Substitutions in an antibody Fv against a Bacillaceae flavodoxin domain

The target, from a flavodoxin domain-containing protein of Bacillaceae: MKALILYASASATKNTKEIARLIFEEMQASGIETDCFSIREFDELEAIKNYDIVVVGTYSWGNGRIPRQMRRLAEYFEENPDKTLVTGVFGSGDTFYPKFCGAVDEFKALLADKTNLAVTLKVELFPQERDIAKMGKFVELLKARCQSL

The starting antibody Fv: VH: DVQLQESGPSLVKPSQTLSLTCSVTGDSILNDYNSWIRKFPGNRLEYMGYVDGDDETVYNPSLKSRISITRDTSKNQYYLDLNSVTTEDTATYYCANNDLEYWGQGTLVTVSA VL: DIVLTQSPATLSVTPGNSVSLSCRASQSVTDYLHWYQQKSHESPRLLIKYASTRESGIPSRFRGRGRGTRFRLSINSVETEDFGMYFCQQDKGDHDTFGGGTKLEIK

The site combines target loops carrying Ser11, Tyr59, Trp61, Asn63 and Arg65 with helices carrying Arg40, Arg68, Arg71 and Glu106. It is rich in arginine, and the starting antibody meets it largely with aspartates and tyrosines. Antibody residues are marked HC (heavy chain) or LC (light chain) and numbered sequentially along each chain, while unmarked residues belong to the target.

All structures and binding changes here are computed predictions, not measurements. Each trial is compared with the parent, the best design up to that point.

Trial 1. HC Tyr50Gln + LC Tyr32His + LC Asp91Arg changes three residues that face arginines. HC Tyr50 lies against Arg68, LC Tyr32 touches Arg65 and Arg71 and hydrogen-bonds to Glu106, and LC Asp91 forms a salt bridge with Arg71. The variant ranks lower and is dropped. It has no reliable pose, but placing a positive charge beside Arg71 is a plausible problem, as is losing the tyrosine rings.

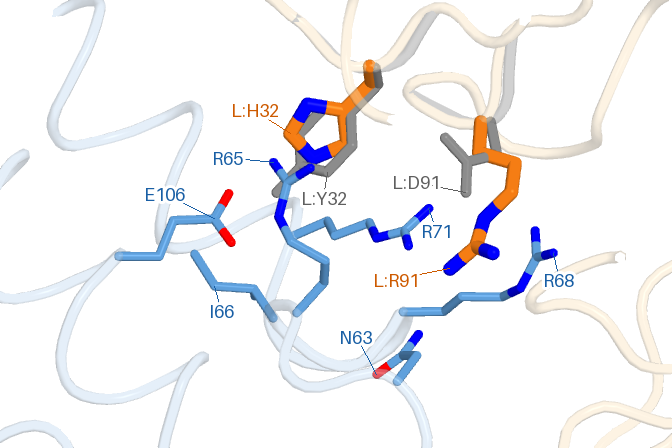
LC Tyr32His + LC Asp91Arg laid onto the parent's pose near Arg65, Arg71 and Glu106, with old side chains gray, new ones orange and target residues blue. Dashes in these pictures mark polar contacts in a single prediction; a bond that most other predictions lack is treated as absent in the text.

Trial 2. HC Asp27Ile + HC Leu30Met falls in CDR-H1, where HC Asp27 has no lasting target contact and HC Leu30 only grazes Ala12. Computed binding goes up, and this becomes the parent. Neither new side chain holds a steady contact, and LC Tyr32 slips off Arg65, so the contacts do not explain the gain.

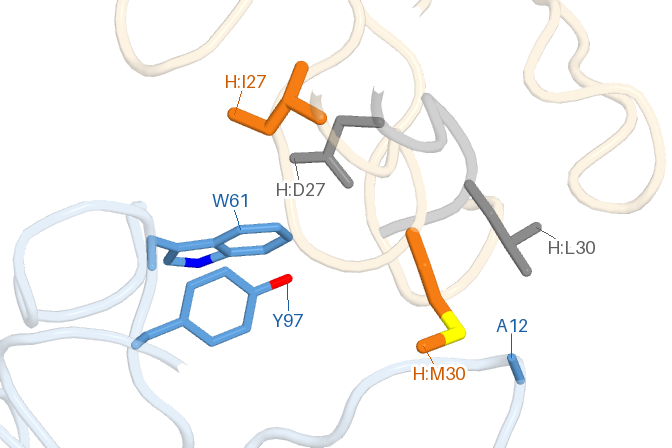
HC Asp27Ile + HC Leu30Met, with Ala12, Trp61 and Tyr97.

Trial 3. HC Asn31Phe + HC Asp55Pro replaces an asparagine resting on Trp61 and a CDR-H2 aspartate with no regular partner. The pair is expected to hurt badly and is not kept. No dependable pose emerges. Phenylalanine may be too bulky here, or proline may distort the loop that faces Arg40 and Ser11.

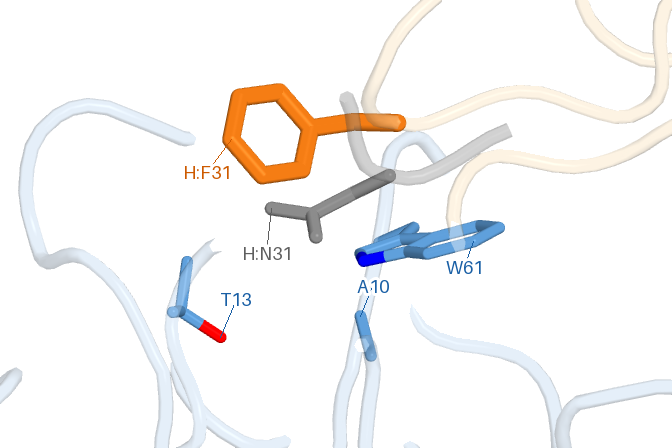
HC Asn31Phe, with Ala10, Thr13 and Trp61.

Trial 4. HC Glu56Gln removes the charge from a side chain lying against Arg40. Computed binding is about the same, so the parent stays. The glutamine only brushes Arg40. The charge is probably dispensable because HC Asp52 and HC Asp54 supply the salt bridges to that arginine.

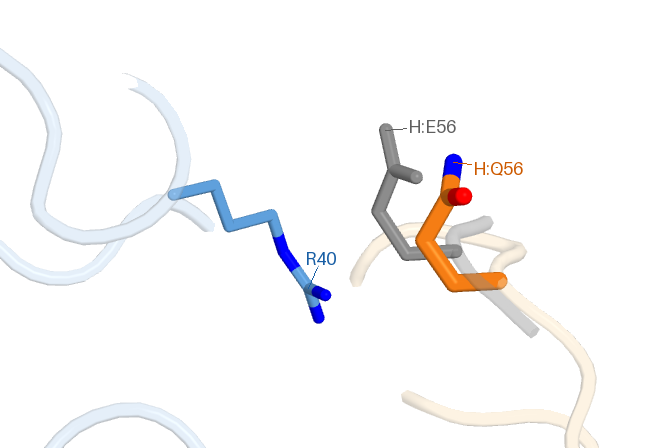
HC Glu56Gln beside Arg40.

Trial 5. HC Asn31Asp gives the residue on Trp61 a negative charge with almost no change in size. The variant is predicted to bind better and becomes the parent. The pose shifts, and HC Asp31 sits against Ala10 and Ser11, hydrogen-bonding to the backbone of Ser11 and Ala12. A carboxylate is a good acceptor for backbone NH groups, which may explain the gain. The shift could contribute too: HC Tyr33 gains a hydrogen bond to Gln69 and HC Asp99 one to Trp61, although LC Lys92 loses a salt bridge with Glu75.

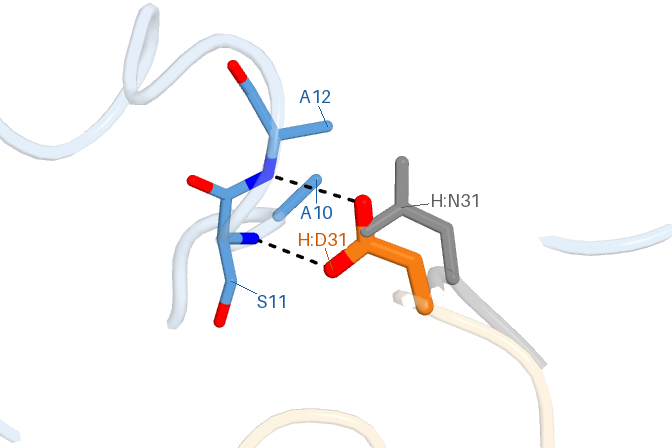
HC Asn31Asp with Ala10, Ser11 and Ala12, the earlier binder laid onto the new pose.

Trial 6. HC Tyr33Phe removes the hydroxyl from a residue that lies against Trp61 and Arg68 and hydrogen-bonds to Gln69 and the Arg68 backbone. It ranks lower and is set aside. The ring still touches Trp61, Arg68 and Gln69, but the hydrogen bonds are gone, and LC Tyr50 loses contact with Asn63. In this parent, the hydroxyl seems to add something that the ring alone cannot.

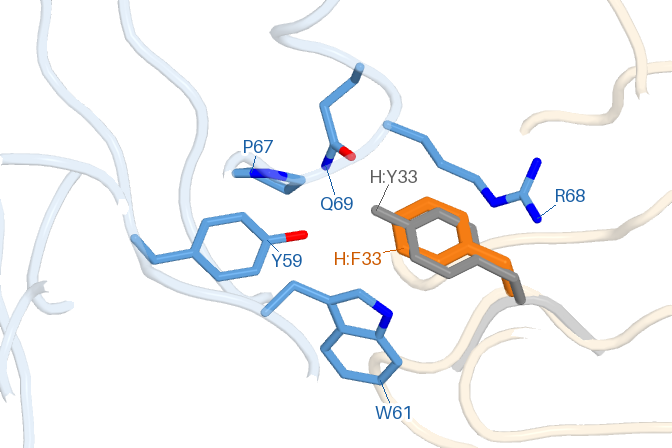
HC Tyr33Phe among Trp61, Arg68 and Gln69.

Trial 7. HC Gly53His + LC Tyr32His + LC Asp91Leu alters both chains. The HC Gly53 backbone hydrogen-bonds to Ser11, LC Tyr32 rests on Arg65 and Arg71, and LC Asp91 now pairs with both Arg68 and Arg71. The variant is expected to be a much weaker binder and is discarded. Its pose is too uncertain to read. Histidine may not fit where glycine approaches the target so closely, and leucine cannot balance the arginines' charge, but the effects cannot be separated.

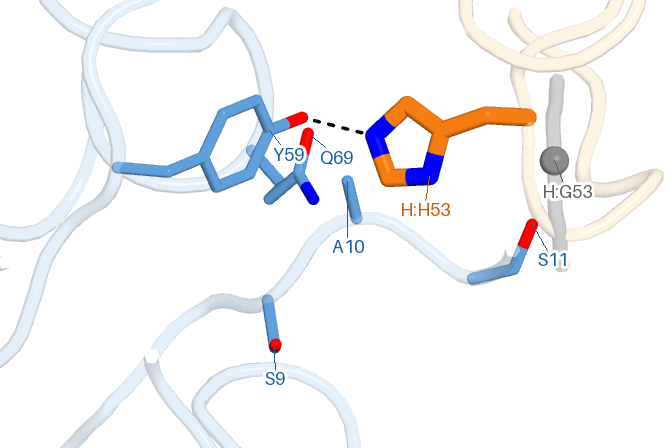
HC Gly53His, with Ala10, Ser11, Tyr59 and Gln69.

Trial 8. HC Tyr33Phe + LC Tyr32Phe + LC Thr53Ala removes three hydroxyls. HC Tyr33 bonds to Gln69 and the Arg68 backbone, LC Tyr32 lies on Arg65 and Arg71, and LC Thr53 skims Asn63. Computed binding goes down, and the parent stands. Both rings keep their packing, but the hydrogen bonds at HC position 33 vanish, and LC positions 49 and 53 lose touch with Asn63. HC Tyr33Phe already ranks lower alone, so the other two substitutions need not be at fault.

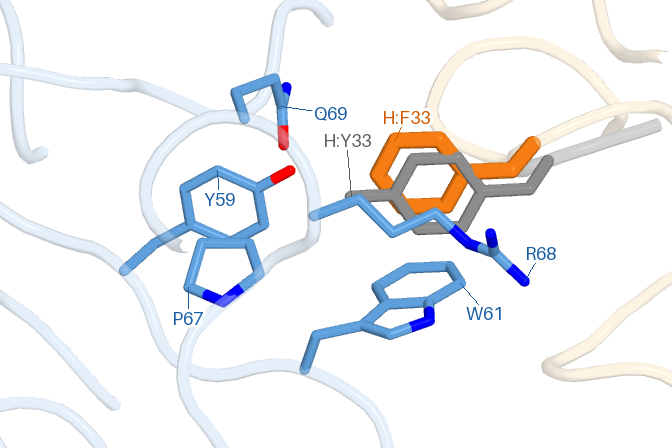
HC Tyr33Phe, with Tyr59, Trp61, Arg68 and Gln69.

Trial 9. HC Tyr33Phe + LC Asp31Glu combines the same hydroxyl removal near Arg68 and Gln69 with a longer acid in place of the aspartate paired with Arg65. The variant is predicted to bind far worse and goes no further. It yields no trustworthy pose. The drop exceeds that of HC Tyr33Phe alone, suggesting that the longer side chain is a poor match for Arg65, at least in this combination.

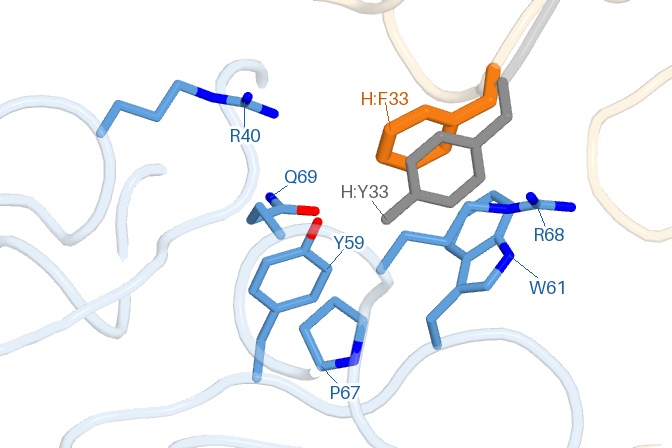
HC Tyr33Phe laid onto the parent's pose, near Trp61, Arg68 and Gln69.

Trial 10. HC Asp99Gly removes a CDR-H3 side chain that touches and hydrogen-bonds to Trp61. The ranking hardly moves, and the parent is retained. Glycine makes only glancing contact with Trp61 and Arg65, and the pose shifts. HC Asp31 and HC Asp32 give up some contacts, while HC Gly53 forms a backbone-to-backbone hydrogen bond with Ser11 and LC Lys92 regains Glu75. The gains may offset the losses.

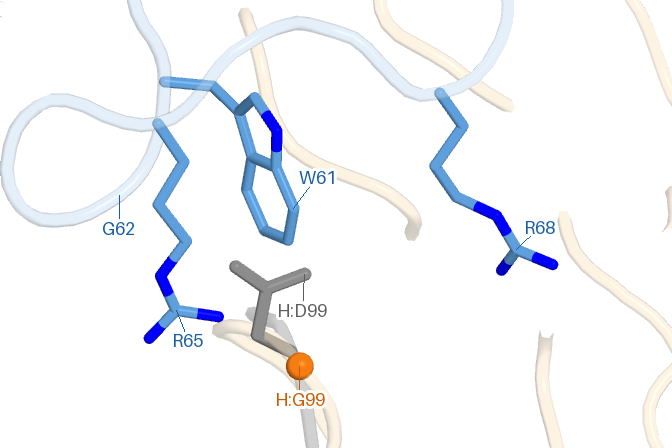
HC Asp99Gly, with Trp61, Gly62, Arg65 and Arg68.

Trial 11. HC Met30Ile puts a branched hydrophobic side chain in place of the methionine, which now rests on Ala12. Computed binding is essentially unchanged, and methionine stays. Isoleucine makes the same contact, so this small nonpolar patch seems to accept either shape.

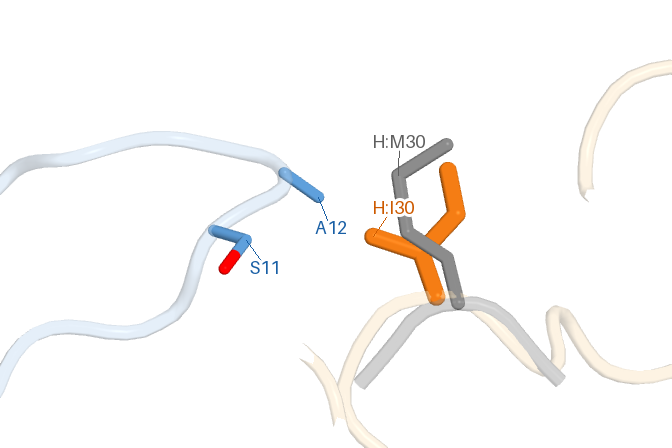
HC Met30Ile beside Ser11 and Ala12.

Trial 12. HC Tyr50Thr + HC Asp99Gly takes away the ring against Arg68 along with the aspartate on Trp61. The variant ranks far lower and is not carried forward. There is no credible pose to inspect. Since HC Asp99Gly alone is neutral in this parent, suspicion falls on HC Tyr50Thr or on the pairing. Threonine cannot offer an arginine the broad face of an aromatic ring.

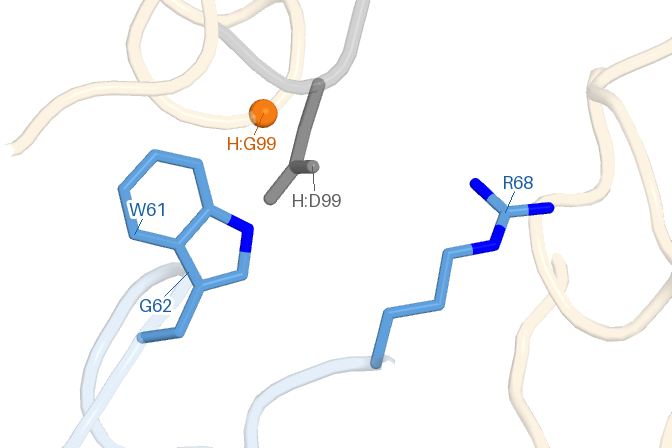
HC Asp99Gly, with Trp61, Gly62 and Arg68.

Trial 13. HC Asp32Glu + LC Lys92Glu lengthens an acid that touches Trp61 and reverses the charge of a CDR-L3 lysine with no stable contact. The pair is expected to hurt greatly, so the parent is unchanged. The pose is unresolved. One glutamate might crowd Trp61, or the other might be repelled by nearby Glu75.

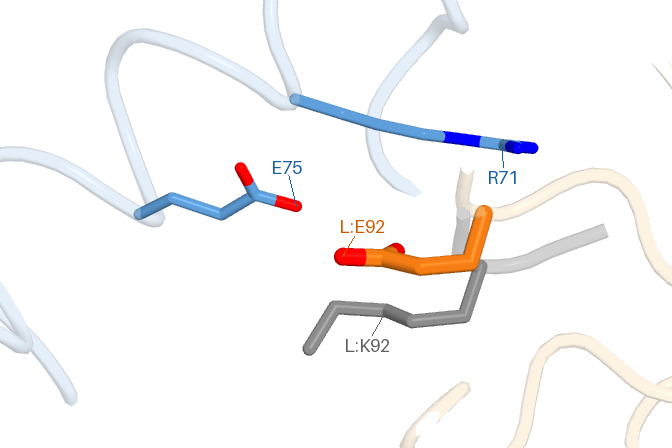
LC Lys92Glu near Arg71 and Glu75.

Trial 14. LC Lys92Met + LC Gly93Arg + LC Asp94Gly rewrites a stretch of CDR-L3 that has no steady hold on the target. The variant is expected to be a stronger binder and becomes the parent. LC Met92 lies against Arg71 and Ala74, LC Arg93 forms salt bridges with Glu75 and Glu79, and LC Gly94 stays out of contact. LC Tyr32 also settles against Glu106, though LC Asp31 comes close to that like charge, and HC Met30 and HC Asp31 lose packing on the Ala10 to Ala12 loop. The likely benefit is a new foothold that matches the nonpolar and acidic parts of the helix, but no single substitution can be credited.

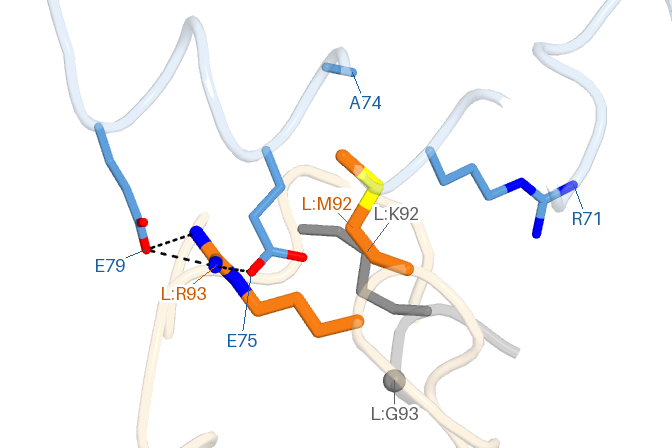
LC Lys92Met + LC Gly93Arg, with Arg71, Ala74, Glu75 and Glu79.

Trial 15. HC Tyr33Phe is made on the new parent, where the tyrosine still hydrogen-bonds to Gln69 and the Arg68 backbone. Computed binding stays about level, and tyrosine is kept. The ring holds its place without those bonds. HC Asp31 regains contacts with Ala10, Ser11 and Ala12, while the bonds from HC Asp52 to Arg40 and HC Asp54 to Ser11 are lost. The hydroxyl's value evidently depends on context, perhaps because the new CDR-L3 contacts make it less necessary.

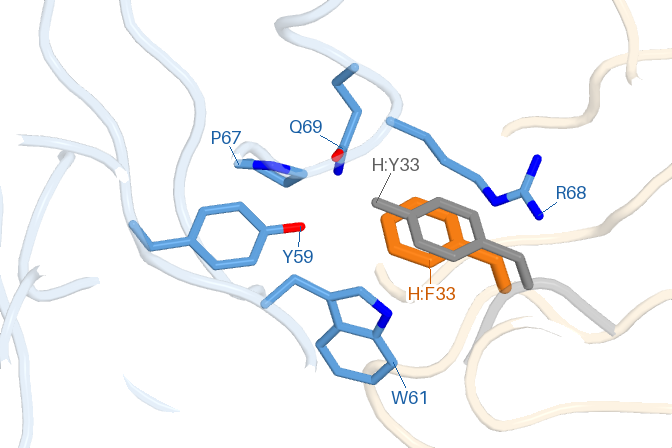
HC Tyr33Phe, with Trp61, Pro67, Arg68 and Gln69.

The best design overall comes from trial 14 and carries HC Asp27Ile + HC Leu30Met + HC Asn31Asp + LC Lys92Met + LC Gly93Arg + LC Asp94Gly. It ranks far higher than the start, and its interface is predicted with confidence.

Its sequence: VH: DVQLQESGPSLVKPSQTLSLTCSVTGISIMDDYNSWIRKFPGNRLEYMGYVDGDDETVYNPSLKSRISITRDTSKNQYYLDLNSVTTEDTATYYCANNDLEYWGQGTLVTVSA VL: DIVLTQSPATLSVTPGNSVSLSCRASQSVTDYLHWYQQKSHESPRLLIKYASTRESGIPSRFRGRGRGTRFRLSINSVETEDFGMYFCQQDMRGHDTFGGGTKLEIK

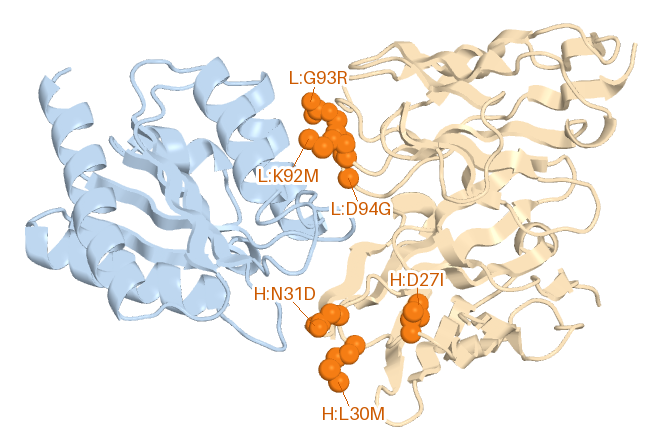
The final complex, with the target pale blue, the binder pale orange and side chains that differ from the start as orange spheres.

Against this target, the predictions favor short acids facing the arginines: HC Asp52 and HC Asp54 at Arg40, LC Asp31 at Arg65, LC Asp91 at Arg68 and Arg71, and LC Asp96 at Arg68. Aromatic rings complete this core, with HC Tyr33 on Trp61 and Arg68, HC Tyr50 on Arg68, and LC Tyr32 and LC Tyr50 on Arg65. Tyrosine is the safer choice at HC position 33, though phenylalanine is tolerated in the final design.

Near the Ser11 loop, they favor keeping HC Gly53 and using aspartate at HC position 31, although that residue's contacts vary between designs. On the helix bearing Ala74, Glu75 and Glu79, they favor a hydrophobic side chain at LC position 92 with a positive one at 93. HC positions 30, 56 and 99 each tolerate the single alternative tried on its own.

The changes to avoid are known only from combinations, so each is a caution: replacing LC Asp91, losing the ring at HC position 50, histidine at LC position 32, bulk at HC positions 31 or 53, proline at HC position 55, lengthening LC Asp31 or HC Asp32, and an acid at LC position 92.